# Fitting an antibody to the charged and greasy face of RelE

Charged side chains are comfortable in water, so a binder has to offer them good partners while also covering any nonpolar surface nearby. This site on the addiction module toxin RelE, from Candidatus Sungbacteria, poses both problems: a helix rich in lysine and arginine sits beside strands and loops bearing acidic and hydrophobic groups.

Target sequence: MPARKIEWIEYSSKYTRSFRKLPRGIQEKAREREYIFMADAFDPRLKTHKLHGIFQGYWGYSVDNKYRVIFRFLNGSDALFFDIGLHPIYGGSE

Starting antibody Fv: VH: QVQLQQPGAELVKPGASVKLSCKASGYTFTNNIFHWVKQRPGHGLEWIGEIFLSSGNPNYNEKIQKKATLTADKSSSTAFMQLSSLTSEDSAVYYCAREDGDDDDVVWGAGTTVTVSS VL: DILLTQSPAILSVSPGERVSFSCRASQSVEIDLHWYQQRTNGSPRLLIKYISELESGIPSRFSGSGSGTDFTLSINSVESEDIANYYCQQDAIFTTTFGSGTKLEIK

Co-folded model of the target and the binder:
């Protein structure tokens, strides 16, 4: 399957606020995973998946076994990062 | 400090279209998110959608009838909203608001009063 | 979609009284609940963000509290300049919504 390349990421203010509160090691891993995401949004390491419920139309990918990015695809090869945080904060939308 | 300039009023006929502008001036950051909000006389605030100035990517409120097309001109720091197929239900004040995507600051324009009249 | 219900629609108080505005969300919005003031013929003005963070330049008589689904804006001593409509707003999900609003009147 061809890679889903992402050429530009828009960041919500919520994402930026949440990112600044992350432990430094998680911030570093988030940046590394973002690089992987831009090369292929469906890289198996990310475990990219659709969300449901109040997050219908959104997607999630894993930063590690606890932290995730909530995002959506935009026009063309762009994406919007909506939030980043611990698994439980996304409730039953998985 | 960001300031938003909106035209004060627009008078349009039913069935026509109008393009509203929202120009940001002053110190601007790299991550500008422009929101549009409708307020009919005697009513509350209704979010129409947002647009990212950097990429021109719009996102719309899917729960309301689509009347708006959002665009942006990065070089002039201006967001636009085109309202189409106007009816009397579209007579309202239309606010733009600029959100700093990096520090949560929000600035509102003074609004444009759109009057749809025969 | 997350509905924000404000009640009552109108609050009438005397100058110097304490007043509280109620906002209830149909689902948890965690901390993503904000309060706006709008005077007659004015633009919306952000008062409080993230439940309780007072915006710069807003008088300290304003405060916010609550959690999850039940939120309160308070003015501890109402002044005549506080005559306005007050709206709660959530951005916990992508589609932002505003509450129905509460109008503050001074007797």

All structures and binding effects here come from a model's predictions, and none is measured. H: and L: mark the antibody's heavy and light chains, each numbered sequentially, and unprefixed residues belong to RelE. Each variant is compared with the template, the best design so far.

## The light-chain loops

What happens with H:I33P in CDR-H1 and L:F94R in CDR-L3?

Prediction: The pair impairs binding. L:F94 lies against Y58, L80 and F82, whereas arginine keeps only Y58, plausibly because its charge suits this hydrophobic patch poorly. Proline only grazes the target, as isoleucine did. The antibody also shifts, and neither replacement can be blamed alone.

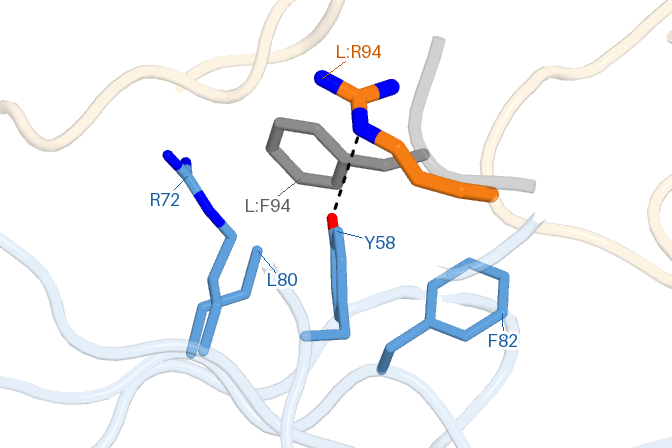
L:F94R near Y58, R72, L80 and F82, with the old side chain gray, the new one orange and target residues blue. Each close-up shows one of several predicted models, with close polar atoms joined by dashes; a bond that most other predictions lack is treated as absent in the text.

How does L:D32N in CDR-L1 fare alongside L:F94H?

Prediction: Binding is greatly reduced. The variant removes the charge that pairs with K14 and puts a more polar ring at the hydrophobic patch. The model cannot place it reliably, so its new contacts are unknown.

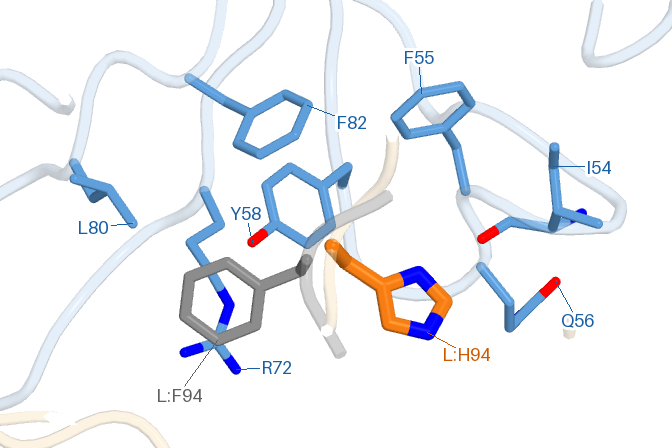
L:F94H near Y58, R72, L80 and F82.

Does L:I31Q in CDR-L1 change anything?

Prediction: Binding improves, and this variant becomes the template. Neither isoleucine nor glutamine touches RelE consistently, so contacts do not explain the gain.

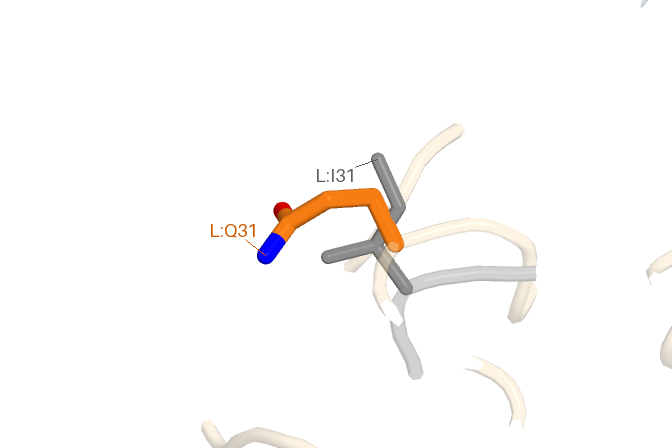
L:I31Q, with no target residue close enough to draw.

## Around the basic helix

What about H:S55T in CDR-H2 with H:D102W in CDR-H3?

Prediction: Together they are very damaging, leaving no dependable binding geometry. In the template, H:S55 hydrogen-bonds to E10 and H:D102 makes a backbone hydrogen bond with R20. Branching at the first position or bulk at the second could disturb these links.

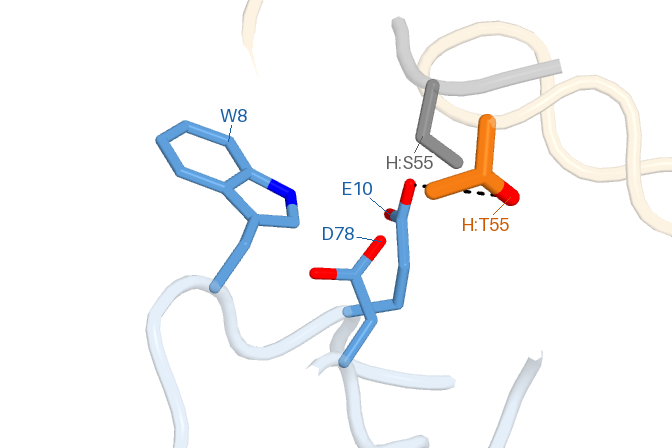
H:S55T near W8, E10 and D78.

What does L:D32N do alone?

Prediction: Binding is essentially unchanged, and the template stays. The salt bridge to K14 disappears, but L:D91 gains a backbone hydrogen bond with that lysine, perhaps compensating. This points toward L:F94H, alone or in combination, as the trouble in the earlier pair.

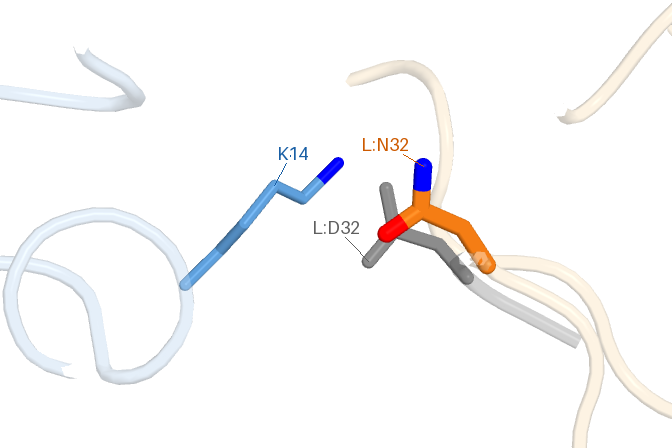
L:D32N beside K14.

How do H:G101Y and H:D102V combine with L:Y50N in CDR-L2?

Prediction: Binding is reduced. The new tyrosine rests against T16 and takes over the backbone bond with R20, which valine only brushes. Asparagine gives up most of L:Y50's contact with R17, and the L:E53 salt bridge to R17 goes too. New salt bridges form at R20 and K14, but apparently do not offset the losses.

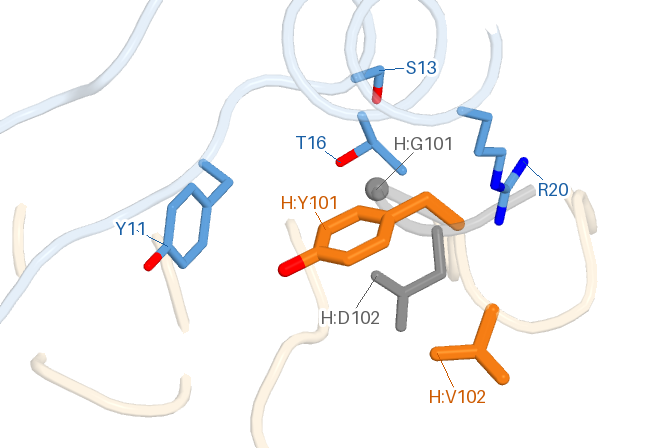
H:G101Y and H:D102V near Y11, S13, T16 and R20.

What follows from L:E30D, L:D32N and L:F94L together?

Prediction: The trio is advantageous, and all three enter the template. Leucine loses L80 but retains the backbone bond with Y58 and contact with Y58, R72 and F82, suggesting that this position needs no aromatic ring. K14 trades its salt bridge with L:D32 for hydrogen bonds with L:N32 and L:D91, while L:D30 makes no lasting contact. The credit cannot be assigned to any one replacement.

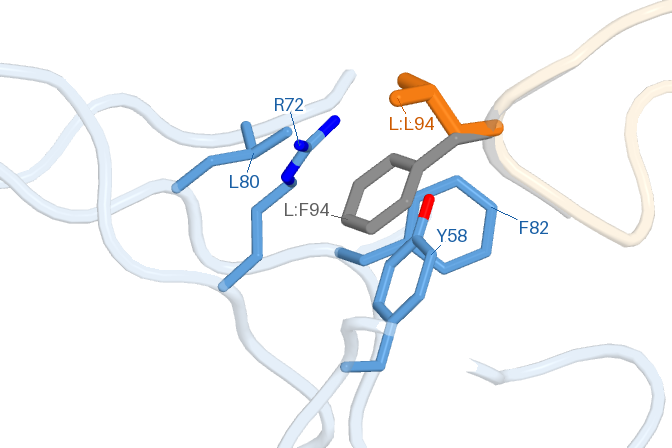
L:F94L near Y58, R72, L80 and F82.

What is the effect of H:G101L alone?

Prediction: It sharply impairs binding. Glycine skims S12, S13 and T16, while leucine presses against S13, and H:D104 loses its hydrogen bond to that serine. The loop may need glycine's small size or backbone freedom here, which would also fit the result with tyrosine.

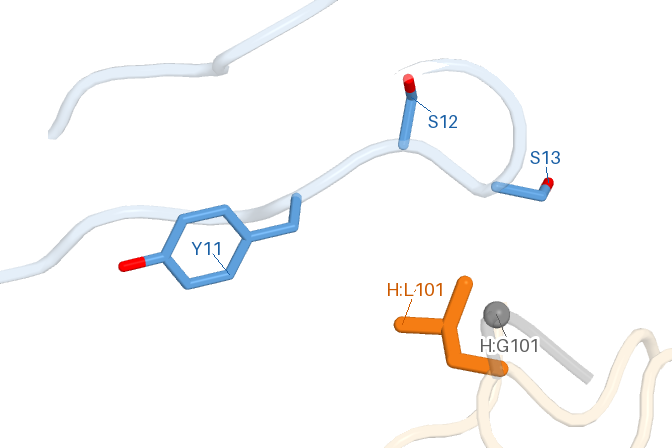
H:G101L near Y11, S12 and S13.

## The strands and neighboring loops

How does H:N57D in CDR-H2 fare?

Prediction: Binding falls steeply, and the model finds no convincing arrangement. Asparagine touches L74 and hydrogen-bonds to D78. Aspartate is similar in shape but lacks the amide donor, and it probably repels D78 and nearby E10.

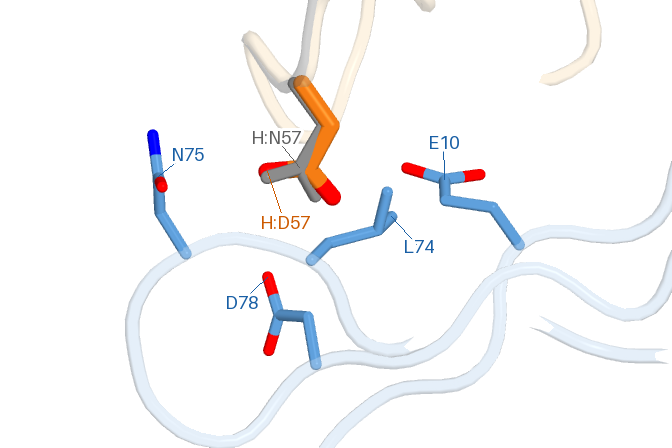
H:N57D near E10, L74 and D78, overlaid on the template's pose.

What about H:F52H, H:S54I and L:I93W together?

Prediction: The set is severely damaging, and its placement is uncertain. H:F52 covers E10 and L80, H:S54 hydrogen-bonds to E10, and L:I93 nestles against I54 and F55. A more polar ring, a missing hydroxyl or tryptophan's bulk could each contribute.

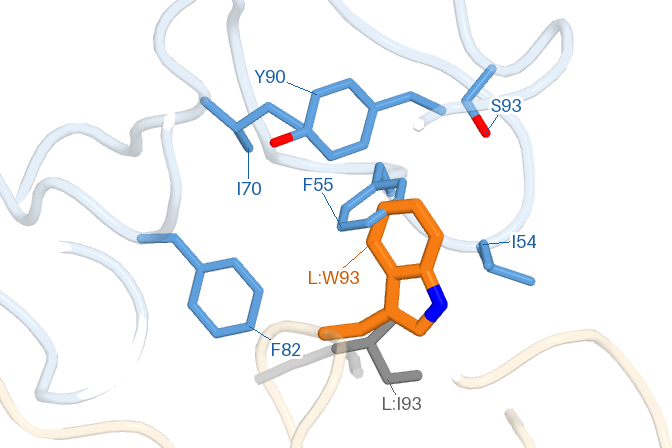
L:I93W near I54, F55 and F82, overlaid on the template's pose.

What happens when H:N57S accompanies H:G101L?

Prediction: Binding is greatly reduced, with no trustworthy model of the complex. Serine may be too short to reach L74 and D78 as asparagine does. However, H:G101L is very damaging alone, so this says little about serine.

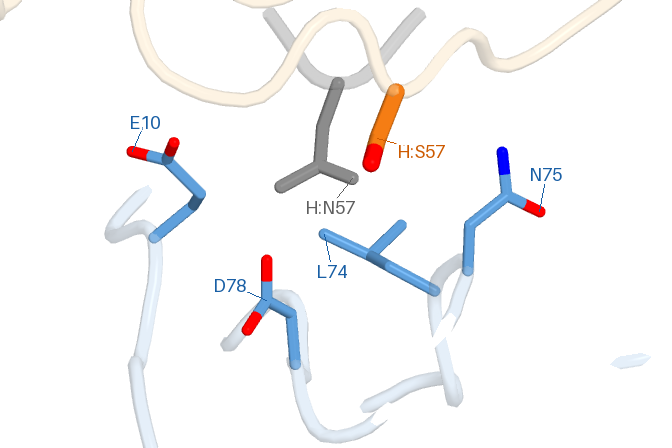
H:N57S near E10, L74 and D78.

## CDR-H3 and serine 13

And if H:G101L is paired with H:E99W?

Prediction: This strongly impairs binding. Tryptophan loses glutamate's hydrogen bond to S13, and leucine has no steady partner. The links from H:D104 to S13, H:D102 to R20 and H:E62 to R72 also vanish, although H:D102 gains a salt bridge with R17. Tryptophan's share of the damage is unclear.

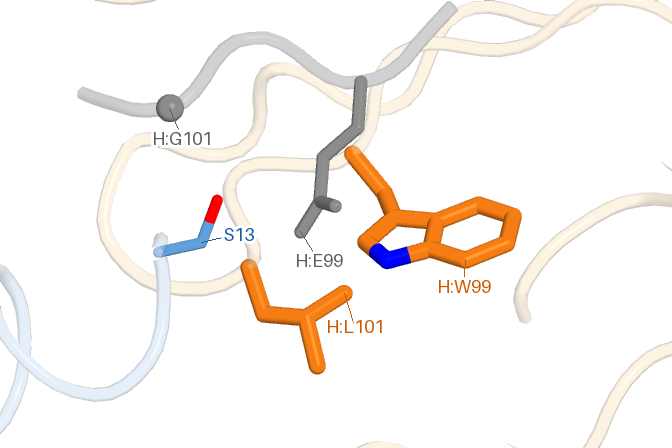
H:E99W and H:G101L beside S13.

What does H:D100L do?

Prediction: Binding is reduced. Aspartate only grazes S13, and leucine makes no sustained contact. Yet H:D104 loses its bond to S13, H:E62 its salt bridge with R72, and L:N32 its packing against K14. The aspartate may help indirectly by shaping the loop.

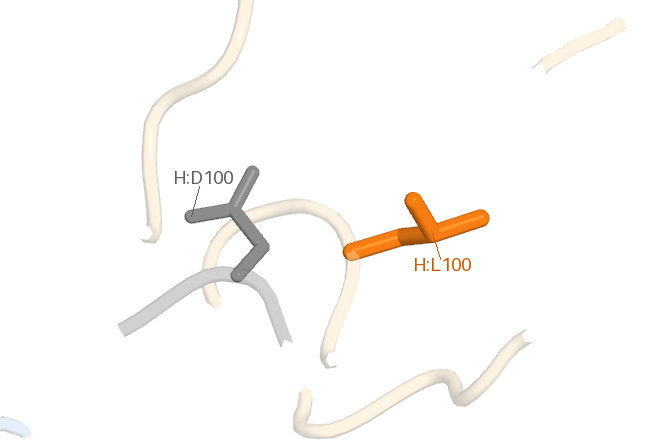
H:D100L, with no target residue close enough to draw.

## CDR-H2 and CDR-L3

How do H:S54K and L:D91T perform together?

Prediction: Binding is improved, and both join the template. Lysine exchanges serine's bond to E10 for contact with W8, whose ring can suit a long, positively charged side chain. Threonine keeps the backbone bond with K14 but gives up aspartate's salt bridge. Either replacement, or both, may account for the gain.

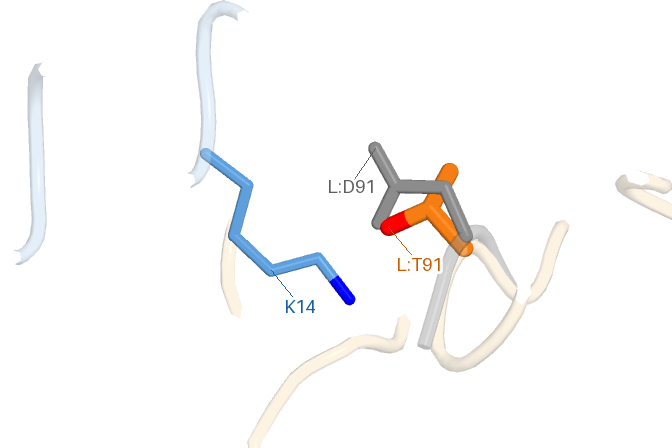
L:D91T beside K14.

What comes of L:I93S?

Prediction: It is damaging, so the template stands. Isoleucine spans I54 and F55, while serine reaches only I54. Neighboring L:L94 loses its backbone bond with Y58 but now leans against that residue, and H:N59 gains a hydrogen bond to R72. Serine is probably too small and polar for this patch.

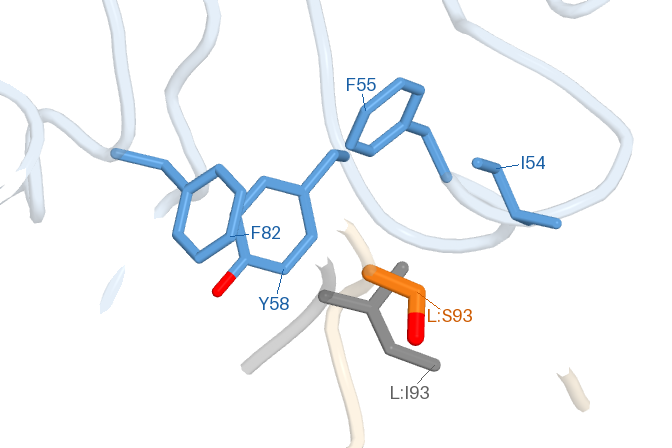
L:I93S near I54, F55, Y58 and F82.

## The whole interface

The best design carries H:S54K, L:E30D, L:I31Q, L:D32N, L:D91T and L:F94L. Its interface is modelled confidently, and its predicted binding is far better than the starting antibody's.

Final sequence: VH: QVQLQQPGAELVKPGASVKLSCKASGYTFTNNIFHWVKQRPGHGLEWIGEIFLKSGNPNYNEKIQKKATLTADKSSSTAFMQLSSLTSEDSAVYYCAREDGDDDDVVWGAGTTVTVSS VL: DILLTQSPAILSVSPGERVSFSCRASQSVDQNLHWYQQRTNGSPRLLIKYISELESGIPSRFSGSGSGTDFTLSINSVESEDIANYYCQQTAILTTTFGSGTKLEIK

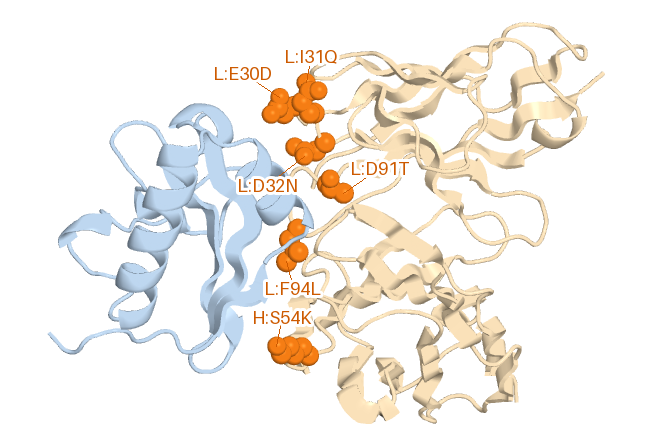
The final complex, with RelE pale blue, the antibody pale orange and changed side chains as orange spheres.

The predictions favor medium-sized hydrophobic side chains in CDR-L3, with L:I93 against I54 and F55 and leucine at L:94 beside F82. On the strands, they favor neutral hydrogen-bond donors at H:S55 and H:N57 facing E10 and D78, while the best design also places H:F52 against L80 and H:K54 against W8.

Along the helix, the favored arrangement has H:D104 and L:E53 pairing with R17, L:Y50 lying against it, H:E99 bonding to S13 and H:D102 making a backbone bond with R20. K14 appears content with neutral partners at L:32, L:91 and L:92.

The predictions argue against an acid at H:57, bulk at H:101, leucine in place of H:D100 and serine at L:93. Less directly, they also discourage charged or polar side chains at L:94.